The target was the YchJ-like middle NTF2-like domain-containing protein from Corynebacterium.

Target sequence: MSNQVTACPCMTSLPFHECCQPLINFSKIAPTATALMRSRFTAFAIGNPQYLAATWHPLTRPTDLELDPALVWTRLIVHDSTQGGLLDTEGTVDFTACYEFEGSRGKHHERSHFTRVEGLWTYVNGIVT

Starting antibody Fv, with each chain numbered sequentially: VH: QVQLVQSGAEVKKPGSSVKVSCKASGYTFTLYDIHWVRQAPGQGLEWMGEIMPGNDATDYNQRFKGRVTITADESTSTAYMELSSLRSEDTAVYYCAREDNTIGLYLEIWGQGTLVTVSS VL: DIVMTQTPLSLSVTPGQPASISCRSSQSLVGRDGEQRLHWYLQKPGQSPQLLIYEASKRFSGVPDRFSGSGSGTDFTLKISRVEAEDVGVYYCMQDKVLPVTFGQGTKLEIK

Predicted complex (target, then binder):
């Protein structure tokens, strides 16, 4: 039996089971916009579209969310954030997600916007550069 | 002014280790990956690996896996490369260089280089 | 590993004359969004490498317009329209599409 602790894909240096797994399995709620963003990156990396749809703002959620299996997310760097704290209702997170696509490495840089819906952080949209 | 300043030259015996530092200034350290590239005397450039300082994620050239360790200290804006089990063919100038995390996948600014000489 | 092959390995040029350096990769360097993952560096005598051209054809900030890059896929060229004394050094192409990052062998440019 393996006792190995898997590092969280979102790059917090914490194990997955202490970091994003409780959020992704709906045991806990993301307390901040940054925590939500990290959990959504992890959901992209492990291929969990159910969590992505559940944490998408209802007005911006895609109707047919499909994850591209050729797109492998490898690393996340969070650069900065504005608001998005425990007492806030809006926030932004500026991040770069690294990926591999058909053997080619690349980066996705986005400034994402988050709002609370019924007290829960949700992803609204972002500016990709 | 953006700078990468490396530690000074070192002379080492075979079988020992060397740790080269790369101090960044003039920019937000976590916005740029740090790469390590070496150049043996009279030879070309060889990529050793990289680190993302914000989360300490690393990638290593498989040729060096097991002998090279790259680390970063956010509090001092310093990256480190440690090469163990040194051999005479590890004699080289070691460079750090930064890569923009947001727009580029290229090495835009380089340190001055650190000569490591391995001799008995 | 992607092999990067430069030609010529050495080049001796009269000041004011053009120079051209070729770089060929063992695999296509086209990225996901169509960008060319090929870059050119100059290492002047006694100095660290400095970036000249990124993504095959884009001049880095502060690089004189006598330097130009072209090519796509697997074949790339760096041109210097009029070689000057400060252009002496070793020119390297580099790819970053696939790890490990790899460089060409270098092309030494000298003034004759």

All structures and binding changes described here were computed predictions, not measurements.

## Light V98->L

Light V98, in CDR-L3, only grazed target G103 and R105. Substituting leucine was predicted to disfavor binding. The mutant could not be placed reliably on the target, so no contacts explained the loss, and the parent sequence was kept.

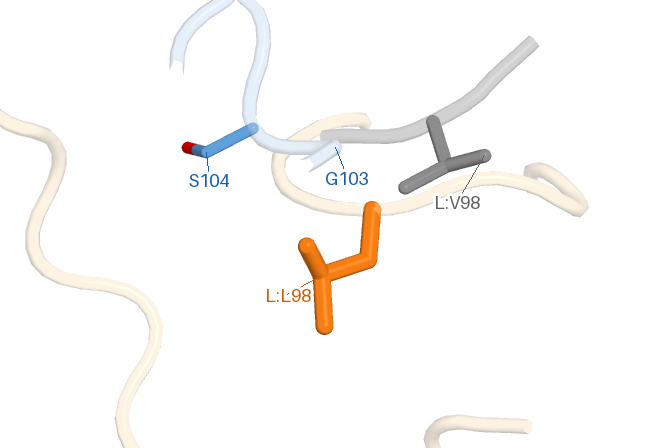
Light V98->L near target G103 and S104, with the old side chain gray, the new one orange and target residues blue. In every panel, a dashed line is a polar contact in that particular model; the text follows the consensus of the predictions, so the two can differ.

## Heavy T58->F + D59->E

Both CDR-H2 residues engaged target R75, heavy T58 through a backbone hydrogen bond and heavy D59 through a salt bridge. The T58->F + D59->E form was predicted to grip the target about as tightly as the parent sequence and was not carried forward.

Neither new residue kept a steady target contact, but heavy L31 now rested on target I77, and light V98 on target S104. These gains may have offset the losses.

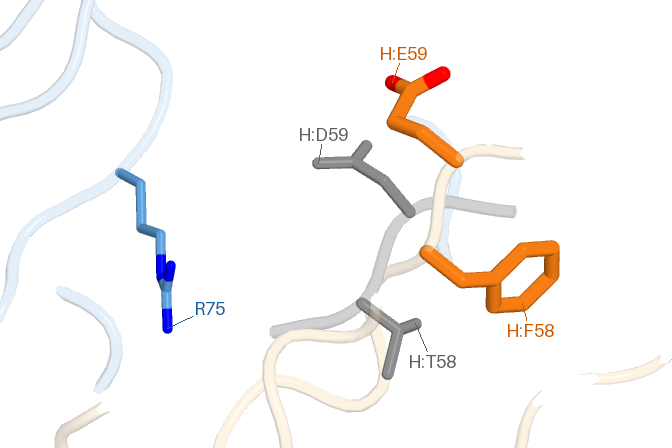
Heavy T58->F + D59->E with target R75.

## Heavy D59->Q

This substitution replaced heavy D59, a salt-bridge partner of target R75, with a neutral amide. With it in place, the antibody was expected to bind worse, and no dependable pose emerged.

Since glutamate had been tolerated, negative charge here may have mattered more than a particular salt bridge. That inference was tentative, because the glutamate had come with a second substitution.

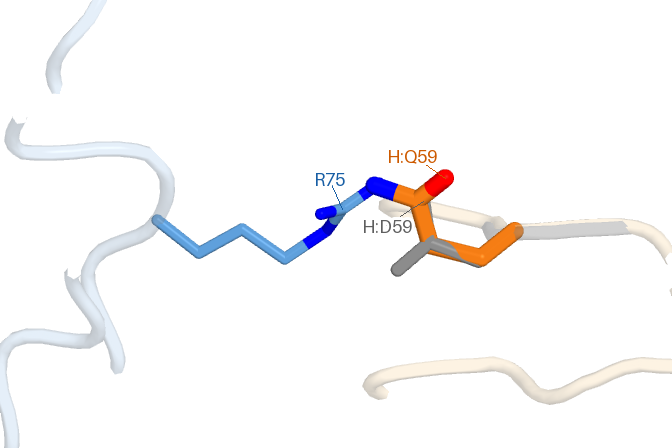
Heavy D59->Q laid onto the pose of the parent sequence, with target R75.

## Heavy A57->V

Heavy A57, in CDR-H2, lay against target R75. Valine at this position disfavored binding in the prediction and left the arrangement of the complex uncertain. Its two extra methyl groups may have crowded a spot that suited alanine.

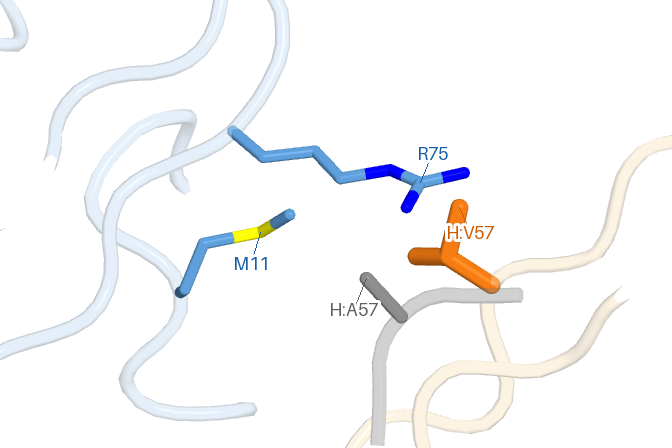
Heavy A57->V with target M11 and R75.

## Heavy T30->N

Heavy T30, in CDR-H1, made only glancing contact with target I77. The T30->N form was predicted to hold the target less tightly. It gave no trustworthy pose, and so marginal an original contact did not explain the decline.

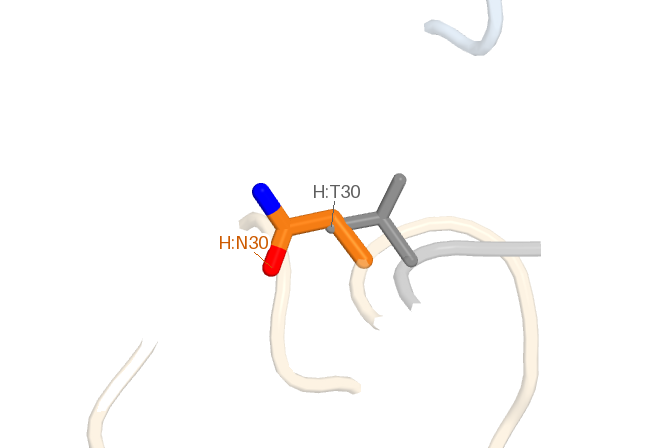
Heavy T30->N laid onto the pose of the parent sequence, with no target residue close enough to draw.

## Heavy M52->D

Heavy M52, in CDR-H2, lay across target R75 and I77. With aspartate in its place, the antibody was expected to bind far worse, and no reliable pose was found.

An acid beside an arginine can look attractive, but methionine probably covered the nonpolar surface of I77 and the hydrocarbon part of R75. Aspartate is too short to do the same, and its charge is costly to bury.

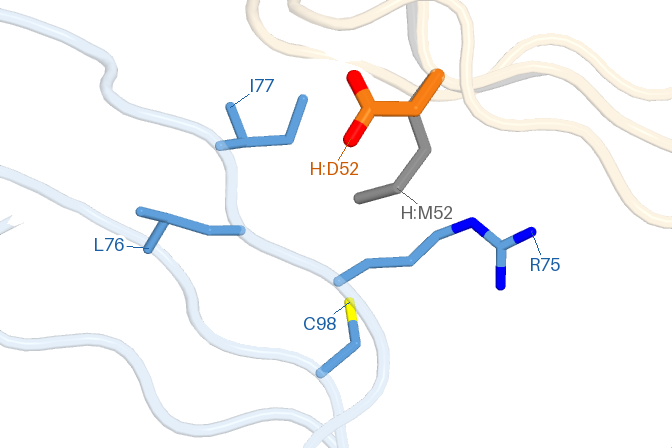
Heavy M52->D laid onto the pose of the parent sequence, with target R75, L76, I77 and C98.

## Light V98->T

Light V98, at the edge of target G103 and R105, was changed to threonine, which has a similar shape but a hydroxyl in place of one methyl. The substitution was computed to disfavor binding.

The pose was too uncertain to show contacts. Together with the leucine mutant, the result suggested that both shape and nonpolar character counted here. The starting antibody remained the parent sequence.

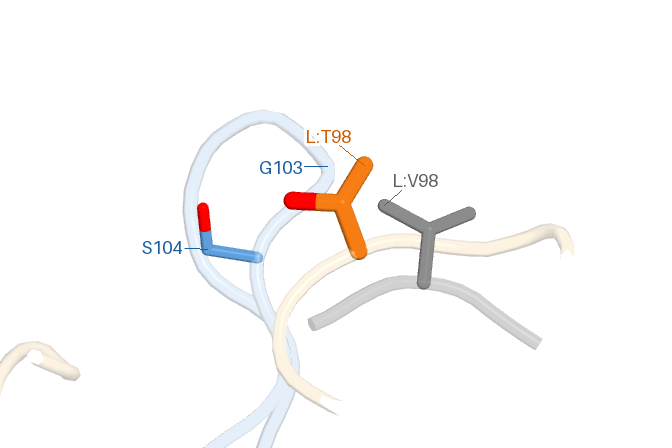
Light V98->T with target G103 and S104.

## Heavy L105->F

Heavy L105, in CDR-H3, leaned on target K107. The L105->F form was predicted to grip the target far more tightly and became the parent sequence.

The phenylalanine spanned target R105, G106 and K107. Glycine has no side chain, so this stretch of strand probably offered a flat patch that a ring could cover better than leucine. Nearby, heavy T102 gained a hydrogen bond from its backbone to target T96 and lost its packing against target H79.

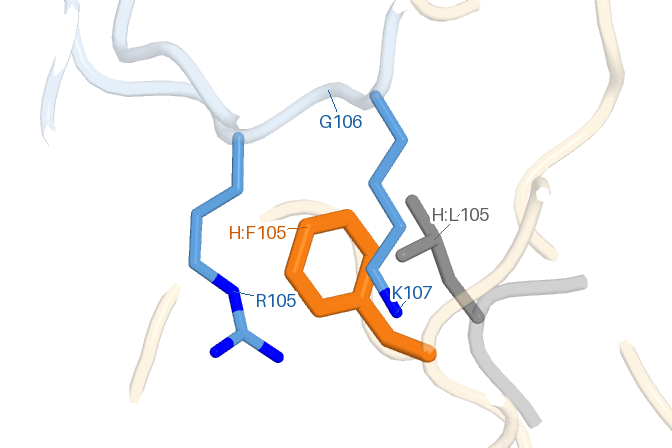
Heavy L105->F with target R105, G106 and K107.

## Light V98->I

In the new parent sequence, light V98 just brushed target G103. With isoleucine there, the antibody was expected to bind about the same, and valine stayed.

The isoleucine reached target S104 without evident benefit. Like valine, it is both nonpolar and branched at the beta carbon, whereas leucine and threonine each lack one of those traits. This may explain the tolerance, although those two mutants had a different parent sequence.

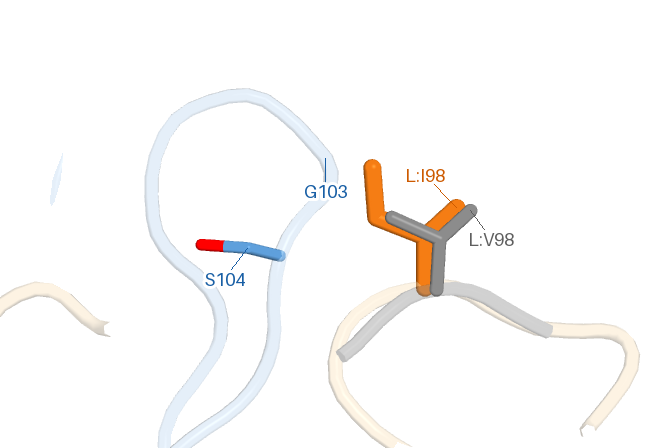
Light V98->I with target G103 and S104.

## Heavy N101->L

Heavy N101, in CDR-H3, used its backbone to hydrogen-bond with target T96. Substituting leucine was predicted to disfavor binding strongly.

The leucine settled against target I77, but heavy residues 101 and 102 both lost their backbone bonds to T96, and heavy T102 returned to target H79. A side chain can influence bonds it does not make itself, and asparagine probably supported the loop shape that these required.

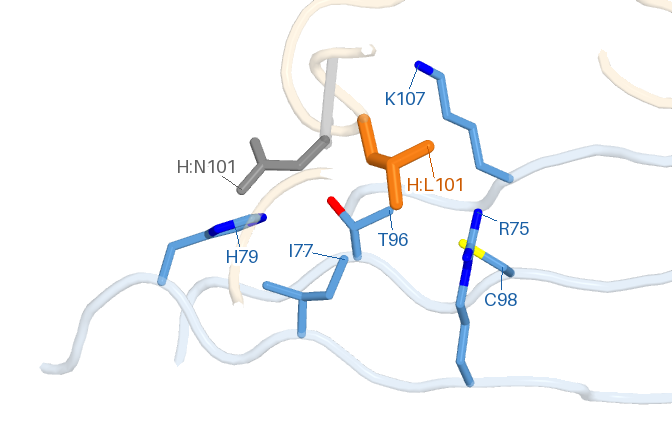
Heavy N101->L among target R75, I77, H79, T96, C98 and K107.

## Heavy M52->F

By this stage, the only steady partner of heavy M52 was target R75. The M52->F form was predicted to hold the target more tightly and became the parent sequence.

The ring touched target M11, R75 and I77, while heavy I103 gained contact with target H109. Set beside the aspartate mutant, this suggested that the site rewarded broad nonpolar coverage.

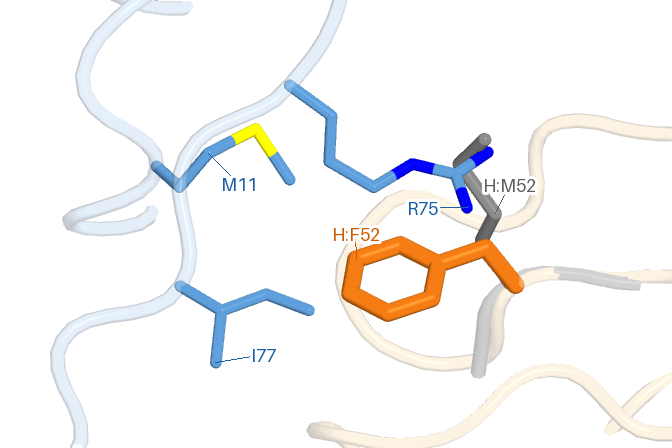
Heavy M52->F with target M11, R75 and I77.

## Heavy G104->S + light E35->K

Heavy G104, in CDR-H3, hydrogen-bonded through its backbone to target K107, while light E35, in CDR-L1, had no lasting target contact. With both substitutions in place, the antibody was expected to bind better, and the pair was carried forward.

Heavy S104 kept the backbone bond, and light K35 added a hydrogen bond to the backbone of target T129. Serine may have steadied the loop, and lysine may have suited the end of the target chain better than glutamate. Neither was tried alone, so the credit could not be divided.

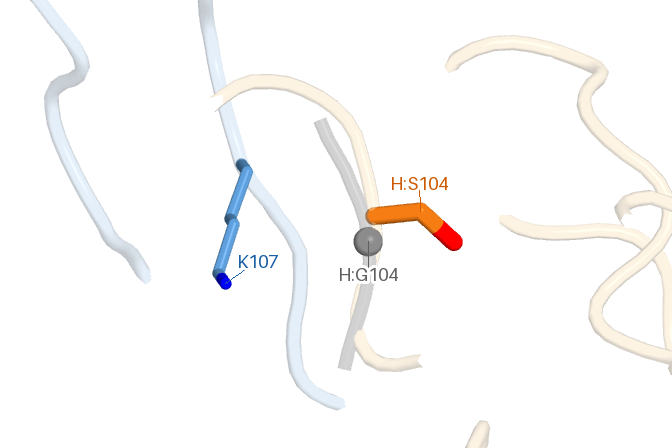
Heavy G104->S with target K107.

## Heavy N55->Y + N101->Q

Heavy N55, in CDR-H2, touched target M11. Heavy N101 now rested on target I77 as well as bonding to target T96. Together, the two substitutions were computed to disfavor binding sharply.

The tyrosine still met M11, but heavy F52 lost its own contact there. The glutamine touched I77 and both packed against and hydrogen-bonded to target H79, yet its backbone bond to T96 was gone. Either substitution could have been responsible, although the missing bond echoed the N101->L mutant.

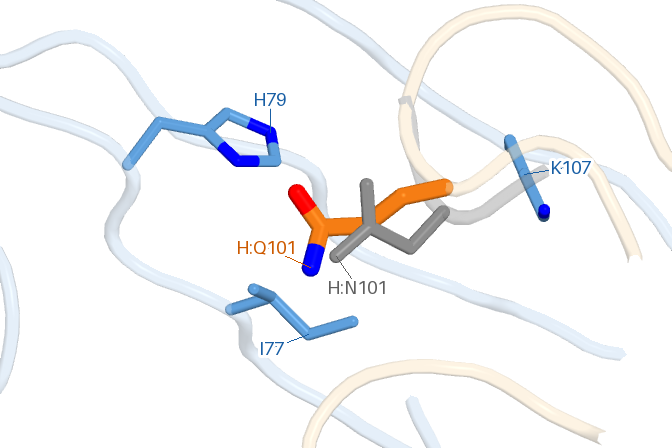
Heavy N101->Q with target I77, H79 and K107.

## Heavy T102->R

Heavy T102, in CDR-H3, sat against target H109 and bonded through its backbone to target T96. The T102->R form was predicted to grip about as tightly as the parent sequence and was not kept.

The arginine preserved the T96 bond, touched target H79 and formed a salt bridge with target D94, but gave up H109. That loss, with the cost of ordering a long side chain, may have cancelled the gains.

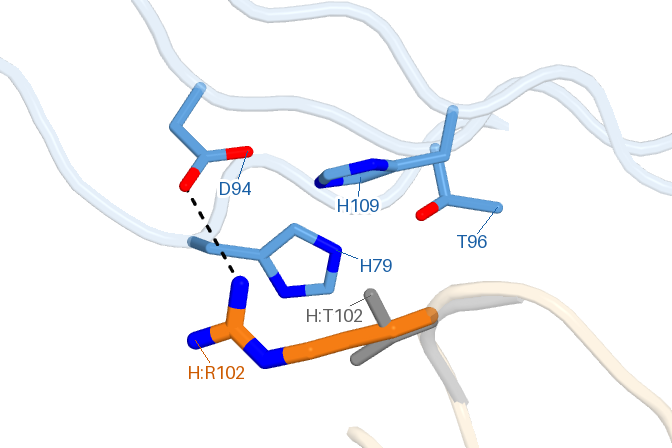
Heavy T102->R with target H79, D94, T96 and H109.

## What the predictions favored

The best design carried heavy M52->F + G104->S + L105->F and light E35->K, and was predicted to bind far better than the starting antibody.

Its sequence: VH: QVQLVQSGAEVKKPGSSVKVSCKASGYTFTLYDIHWVRQAPGQGLEWMGEIFPGNDATDYNQRFKGRVTITADESTSTAYMELSSLRSEDTAVYYCAREDNTISFYLEIWGQGTLVTVSS VL: DIVMTQTPLSLSVTPGQPASISCRSSQSLVGRDGKQRLHWYLQKPGQSPQLLIYEASKRFSGVPDRFSGSGSGTDFTLKISRVEAEDVGVYYCMQDKVLPVTFGQGTKLEIK

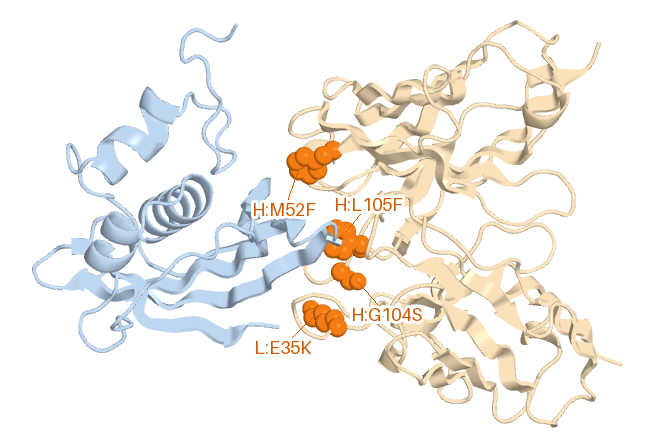
The whole final complex, with the target pale blue, the antibody pale orange and side chains that differ from the start as orange spheres.

The predictions favored an antibody that laid CDR-H3 against the target's strands, with backbone hydrogen bonds from heavy D100 and S104 to target K107, and from heavy N101 and T102 to target T96. They also favored aromatic rings at heavy 105, over target R105 to K107, and at heavy 52, against target M11, R75 and I77.

Acidic side chains met the target's positive charges, as heavy D33, E50 and E99 paired with target R75, R105 and K107, respectively. Light R32 covered target L71, Y99 and F101, and CDR-L3 lined target S104 and R105.

The modelled preferences were to keep asparagine at heavy 101, alanine at heavy 57, threonine at heavy 30, valine or isoleucine at light 98, and probably an acid at heavy 59. The changes most worth avoiding were aspartate at heavy 52 and those that cost CDR-H3 a backbone bond to target T96, even when they brought new side-chain contacts.